# Supplementary note: single-residue swaps in a three-helix minibinder against a bacterial four-helix bundle protein

The target is a four-helix bundle protein from bacteria; the sequence shown may be one domain of it.

Target sequence: MTEKELFIKNFKNRTKKFAVDIIALCDSLKESKATPVVTYQLIKSSSSTGANYRAACRARSKSEFFSKICIVVEEADESEYWLEIINDANLSNNKEELSRLTQEANEITKIMAKAKNSTYGK

The binder is a 63-residue minibinder made of three helices.

Starting design: DDDDDDEDEEEDIATILIIASHPAGIEIAIDVVKTMIKKTKNPKYKKRLERILPYLEEEKKQQ

Predicted complex (target, then binder):
Amino acid sequence: MTEKELFIKNFKNRTKKFAVDIIALCDSLKESKATPVVTYQLIKSSSSTGANYRAACRARSKSEFFSKICIVVEEADESEYWLEIINDANLSNNKEELSRLTQEANEITKIMAKAKNSTYGK
Amino acid sequence: DDDDDDEDEEEDIATILIIASHPAGIEIAIDVVKTMIKKTKNPKYKKRLERILPYLEEEKKQQ
């Protein structure tokens, strides 16, 4: 397995682990009228991050590849937003895990945004 | 300075390999790698980039 092939496998696993860890965080949130709404949105965006990266790897054209990369950026950034909402609304007792996942969403967003910007206008 | 620059270099490697995740990105990834080889002062990072580059160039030839 080449270094690129290993990276692709590991990044698919990283984005999947992110979504699975988000599900666990959401299962631990305080009961609130906000919790079901935030849970739905965050699980959707975090799952879509990994799903769209997988789709980018299988794109049928340069245009499709770029489009999927853009979506990954958007979904990762939206995931970070919902994690900030959980924090600011005090919906989690697990502040360390919340902080870790917020940083992970930020890192995924940064990596994907750099990739998007490198492909833009080419 | 005592900052850990390894994280920035790992982020750059990740970016390169995401761009290269599909054949449509290979030429862009090659350009980014060549730019980074010229810029970097870290010999370990440069050696890693120099290992990646011919692999990407061979993939380009297969298109």

Every structure here is a computed model, and each effect is judged by comparing the interface scores a structure prediction model gives to two designs; nothing has been measured.

In the starting model, helix 1 of the binder does most of the work. Its Ile18 sits among target residues Phe7, Phe11, Tyr53, Ile111, Met112 and Ala115, with Ala14, Leu17 and Ile19 packing nearby. At one end of this helix, Glu11 and Asp12 pair with target Lys114. At the other, the backbone of Ala20 hydrogen-bonds to target Lys4, and His22, in the loop that follows, reaches Ala59 and Phe65. Helix 2 adds Ala24, Ile28 and Asp31; helix 3 adds salt bridges from Arg48 to target Glu3 and from Glu59 to target Lys4.

Each variant below carries one swap and is compared with the working design, the best found up to that point.

## E11Q

Glu11 lies near the start of binder helix 1, where it forms a salt bridge with target Lys114. Gln is close to it in size but has no charge. The interaction made by the E11Q variant is predicted to lose a great deal of strength against the working design, which stays unchanged. Gln11 has no reliably modelled position, so the contacts cannot explain the result; the missing charge opposite a lysine is only a possible cause.

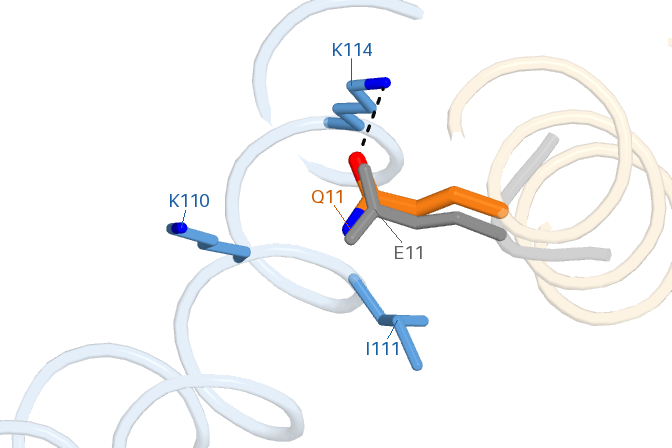
Close-up of E11Q, with the old side chain in gray, the new one in orange and target residues Lys110, Ile111 and Lys114 in blue. Only one of the repeated predictions is pictured each time, with dashes for its possible hydrogen bonds; a bond that most other predictions lack is treated as absent in the text.

## I18V

Ile18, in the middle of helix 1, packs on target Phe7, Phe11, Tyr53, Ile111, Met112 and Ala115. Val is also greasy and branched, but slightly smaller. I18V seems to enhance affinity, and Val18 is carried forward. The new side chain keeps Phe7, Phe11, Met112 and Ala115 while letting go of Tyr53 and Ile111, and Glu11 now also packs on target Lys110. A smaller side chain may simply suit this crowded pocket better.

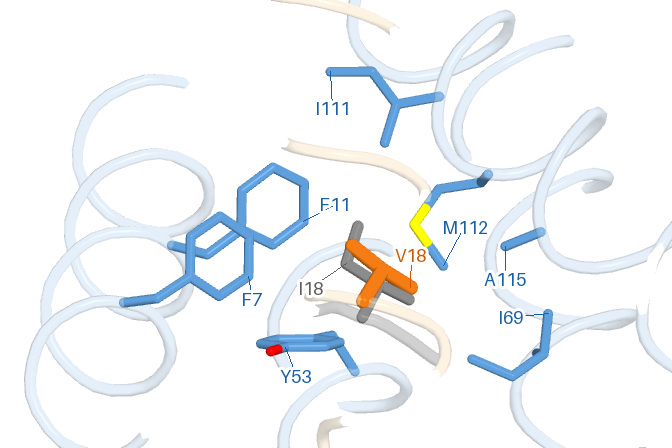
Close-up of I18V with target residues Phe7, Phe11, Tyr53, Ile69, Ile111, Met112 and Ala115.

## A20N

Ala20 sits near the end of helix 1, and its backbone hydrogen-bonds to target Lys4. Asn puts a larger, polar side chain there. A20N is expected to weaken binding severely, so Ala20 stays. The model does not place Asn20 with confidence, which leaves no contacts to interpret; the added bulk and polarity may be poorly tolerated.

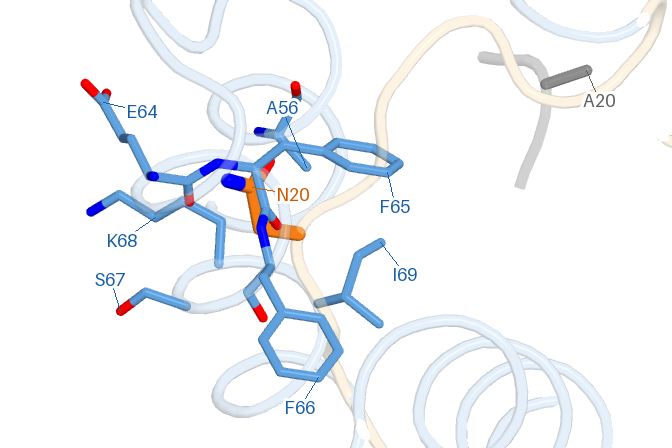
Close-up of A20N, the variant laid onto the earlier design's pose, with target residues Ala56, Glu64, Phe65, Phe66, Ser67, Lys68 and Ile69.

## L17R

Leu17, on helix 1, packs on target Phe7. Arg is longer and positively charged. The L17R variant binds the target much worse, probably, and Leu17 is kept. Arg17 still packs on Phe7, but the whole pose shifts: Asp12 loses its salt bridge with Lys114, and both Ala14 and Val18 come away from Phe7. A positive charge is likely a poor match for a site that holds both Phe7 and Lys4.

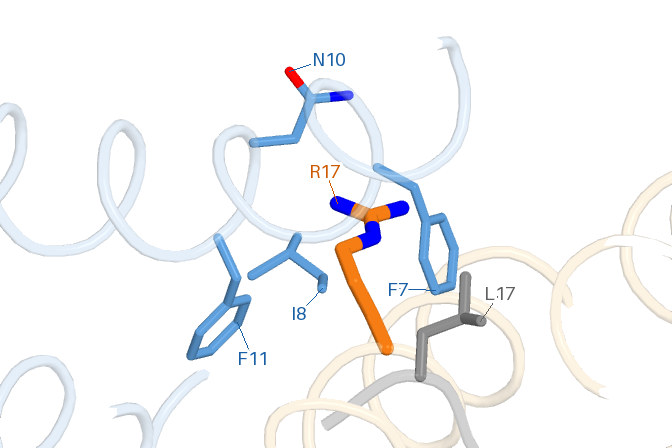
Close-up of L17R with target residues Phe7, Ile8, Asn10 and Phe11.

## E11Y

In the working design, Glu11 packs on target Lys110 and forms a salt bridge with Lys114. Tyr exchanges the acid for a large aromatic ring with a hydroxyl. Within the binder, the E11Y change is predicted to decrease affinity for the target sharply, so Glu11 remains. Tyr11 packs on Lys114 and hydrogen-bonds to Ser118, yet the neighboring Asp12 loses its salt bridge with Lys114. The new contacts probably do not repay the lost charge pairing.

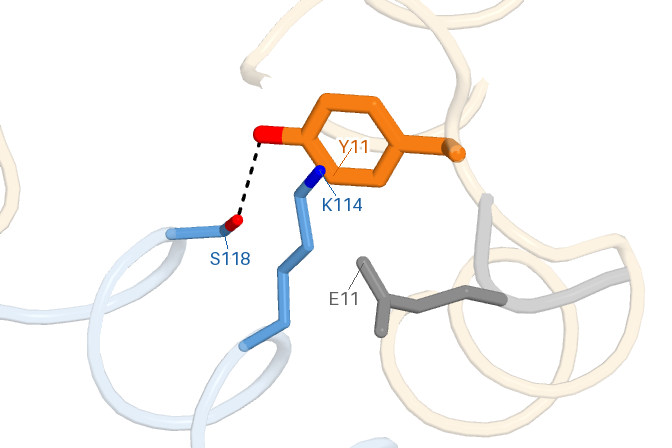
Close-up of E11Y, the old binder laid onto the new pose, with target residues Lys114 and Ser118.

## D12E

Asp12, beside Glu11, forms its own salt bridge with target Lys114. Glu carries the same charge on a slightly longer side chain. The interaction made by the D12E variant is predicted to fall far short of the working design's, and Asp12 stays. Glu12 holds no steady contact with the target, while binder Glu59 ends up close to target Glu5, a pairing of like charges. The right charge alone seems insufficient here; length appears to matter too.

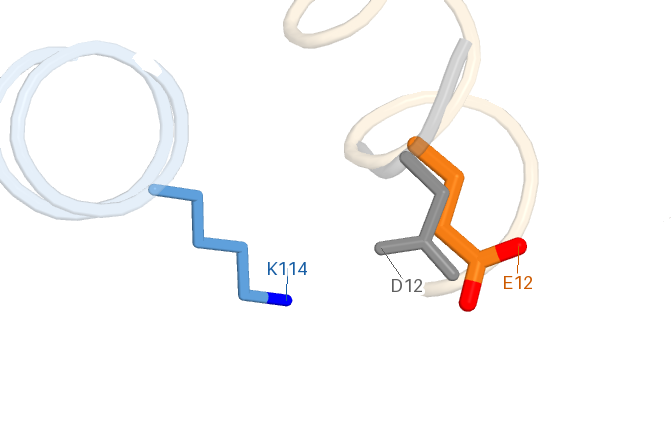
Close-up of D12E with target residue Lys114.

## A24W

Ala24, early in helix 2, packs on target Lys62. Trp is the largest side chain available, and an aromatic one. A24W seems to diminish affinity greatly, and Ala24 is retained. Trp24 cannot be placed with confidence, so there are no contacts to read; its sheer size may be the difficulty.

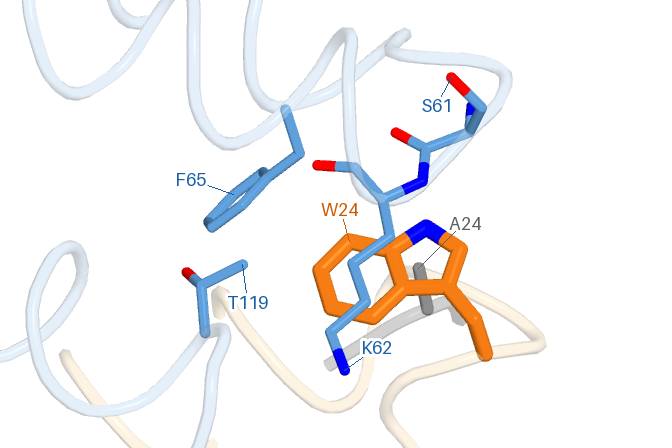
Close-up of A24W with target residues Ser61, Lys62, Phe65 and Thr119.

## A20E

The swap returns to Ala20, whose backbone hydrogen-bonds to target Lys4. Glu brings a longer side chain with a negative charge, which might in principle attract that lysine. A20E is expected to weaken binding by a wide margin, leaving Ala20 in place. Again the new side chain has no dependable position. Since Asn and Glu differ in charge, their shared size and polarity are the likelier problem.

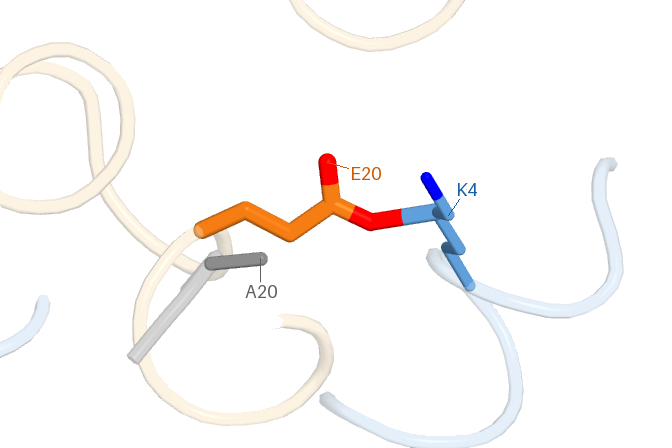
Close-up of A20E with target residue Lys4.

## H22N

His22 sits in the loop between helices 1 and 2. Its side chain hydrogen-bonds to the backbone of target Ala59, and it packs on Ala59 and Phe65. Asn is smaller, with an amide in place of the ring. The H22N variant binds the target better, probably, and Asn22 joins the working design. It keeps the packing and the bond to Ala59, and adds hydrogen bonds to the backbone of Ala56 and Cys57. A compact polar group likely suits this stretch of exposed backbone.

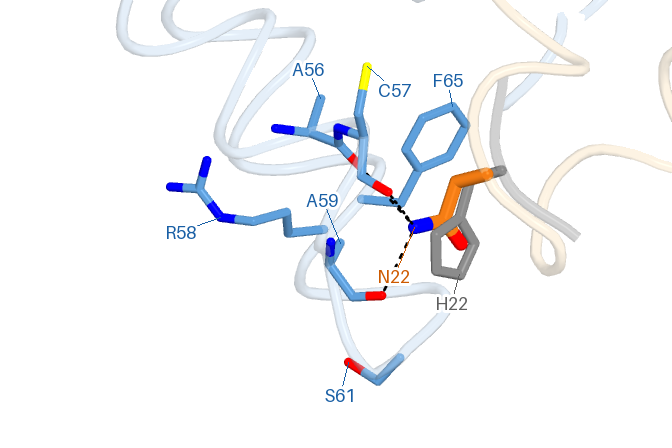
Close-up of H22N with target residues Ala56, Cys57, Arg58, Ala59, Ser61 and Phe65.

## A24Y

Ala24 now packs on target Lys62 and Phe65. Tyr offers a large ring and a hydroxyl. Within the binder, the A24Y change is predicted to reduce affinity for the target heavily, and Ala24 stays. Tyr24 does gain a hydrogen bond to the backbone of Arg60 and packs on Arg60, Ser61 and Lys62. Meanwhile, Ser21 loses both its hydrogen bond to Tyr53 and its packing there, and Glu11 no longer packs on Lys114. The large side chain probably disturbs helix 1's fit.

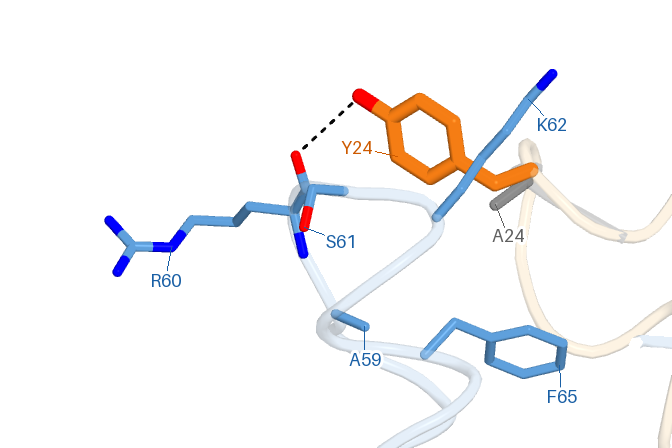
Close-up of A24Y with target residues Ala59, Arg60, Ser61, Lys62 and Phe65.

## L17Y

Leu17 packs on target Lys4 and Phe7. Tyr is an aromatic replacement that also carries a hydroxyl. The interaction made by the L17Y variant is predicted to gain strength over the working design, which now takes up Tyr17. The ring keeps Lys4 and Phe7 and adds both packing and a hydrogen bond to target Glu3. A side chain that is both aromatic and polar likely serves this mixed surface well.

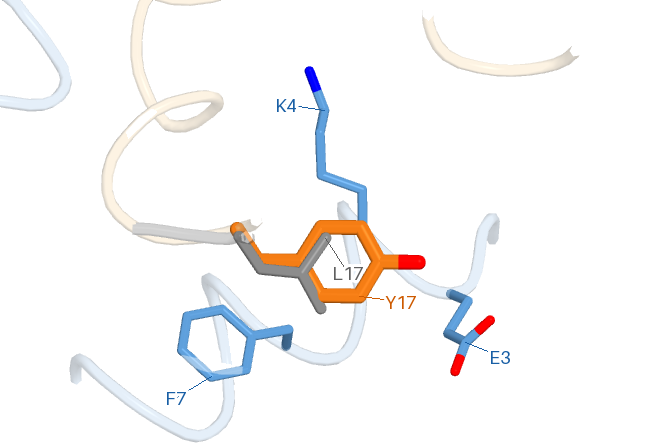
Close-up of L17Y with target residues Glu3, Lys4 and Phe7.

## A14I

Ala14, one turn before Val18 on helix 1, packs on target Phe7 and Ile111. Ile is greasy too, but considerably larger. A14I seems to diminish affinity, and Ala14 is kept. Ile14 adds packing on Phe11, and Glu11 gains a salt bridge with Lys110, but Val18 leaves Tyr53 and Arg48 loses its salt bridge with Glu3. The extra bulk may push neighboring contacts out of place.

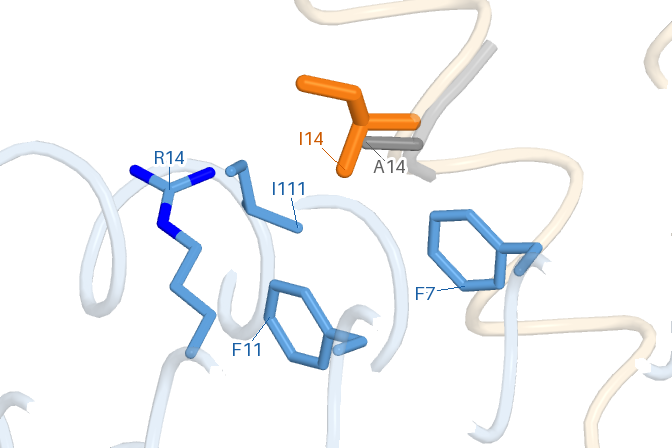
Close-up of A14I with target residues Phe7, Phe11, Arg14 and Ile111.

## E11Q beside Val18, Tyr17 and Asn22

The first swap is repeated in the changed design, where Glu11 packs on target Lys110 and Lys114 and pairs with Lys114. E11Q is expected to leave binding about as it is, and the working design keeps Glu11. Gln11 packs only on Lys110. With the rest of the interface improved, the loss of this one charge is apparently tolerated; why it looked so costly earlier, the contacts do not show.

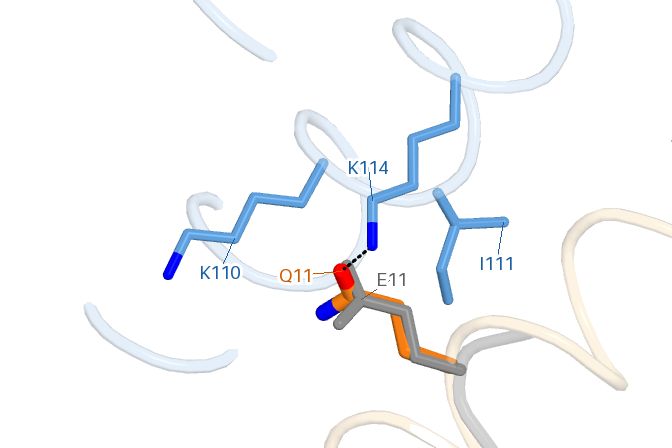
Close-up of E11Q in the later design with target residues Lys110, Ile111 and Lys114.

## E10R

Glu10 precedes the main contact stretch of helix 1 and makes no steady contact with the target. Arg reverses its charge. The E10R variant binds the target about equally, probably, and Glu10 stays. Arg10 makes no steady contact either, though Glu59 stops packing on target Lys4. The position likely lies too far out to matter much.

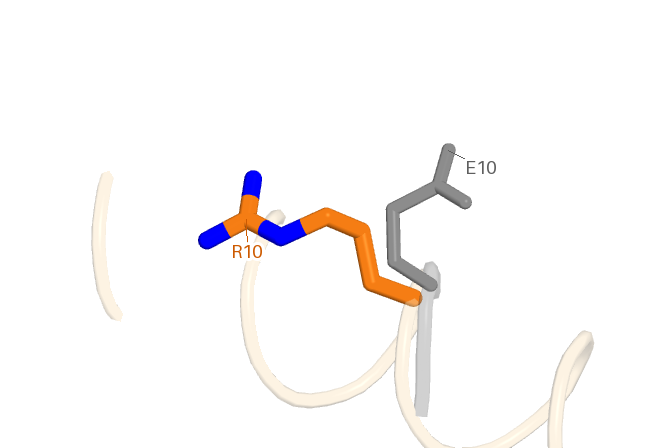
Close-up of E10R, where no target residue is close enough to be drawn.

## I19H

Ile19, on helix 1, packs on target Ala115, Ser118 and Thr119. His is a polar ring in place of a greasy branched chain. Within the binder, the I19H change is predicted to cut affinity for the target severely, so Ile19 remains. His19 has no confidently modelled position. Losing a greasy side chain is a plausible cost, though no contacts are available to confirm it.

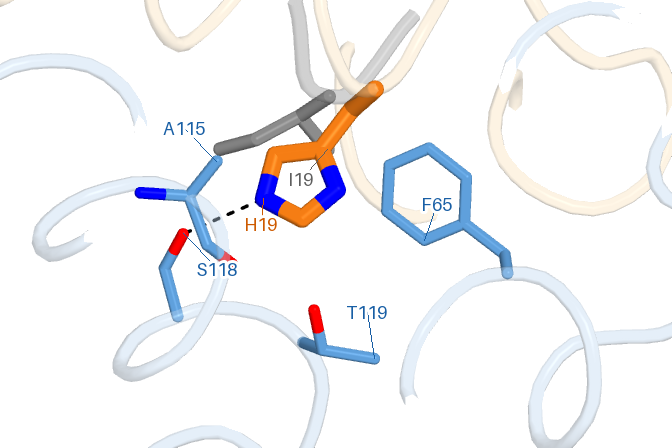
Close-up of I19H with target residues Phe65, Ala115, Ser118 and Thr119.

## I28V

Ile28, on helix 2, packs on target Ser118, Thr119 and Lys122. Val is the same kind of side chain, slightly smaller. The interaction made by the I28V variant is predicted to keep the strength of the working design, which retains Ile28. Val28 packs on the same three residues, so the small loss of bulk seems to cost little.

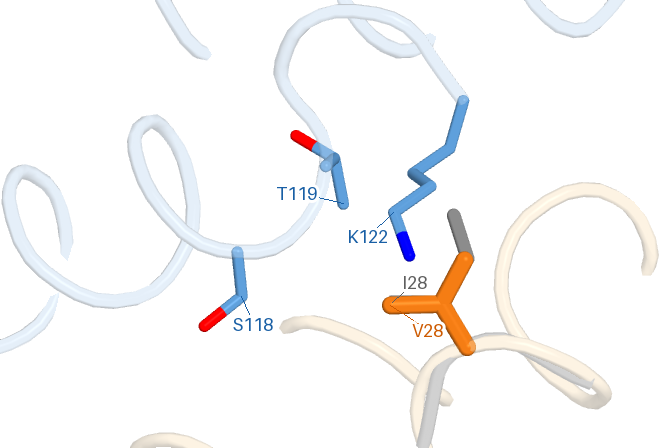
Close-up of I28V with target residues Ser118, Thr119 and Lys122.

## The best design

The best design carries L17Y, I18V and H22N, and its interface is predicted to be far stronger than that of the starting design.

Final design: DDDDDDEDEEEDIATIYVIASNPAGIEIAIDVVKTMIKKTKNPKYKKRLERILPYLEEEKKQQ

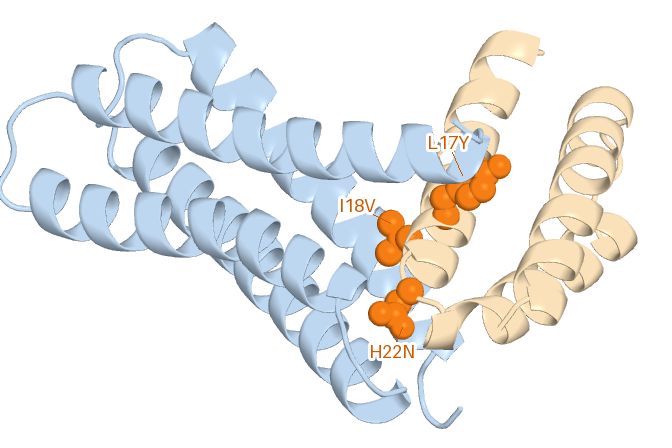
The whole final complex, with the target in pale blue, the binder in pale orange and the side chains that differ from the start as orange spheres.

## What this target wants from a binder

The predictions favor a binder whose first helix fits closely against the target. Position 18 wants a compact greasy side chain, with Val preferred to Ile among Phe7, Phe11, Met112 and Ala115. Position 14 favors Ala over the bulkier Ile. Position 19 favors Ile over His, which points to a greasy residue against Ala115, Ser118 and Thr119.

Position 17 favors Tyr, which can pack on Phe7 and Lys4 while hydrogen-bonding to Glu3; Leu is weaker, and the positive charge of Arg is best avoided. Position 22 favors Asn, whose small polar side chain can reach the backbone of Ala56, Cys57 and Ala59.

Near Lys114, Asp12 appears important, and even Glu is a poor substitute. Position 11 is less settled: Tyr is disfavored, while Gln looks costly in the starting design and harmless in the later one, so Glu is the cautious choice. Positions 20 and 24 favor Ala, and every larger side chain tried at either is predicted to do great harm. Position 28 accepts Ile or Val, and position 10 seems to have little influence. The salt bridges of Arg48 with Glu3 and of Glu59 with Lys4 are present in the best model, but no swap tests those residues directly.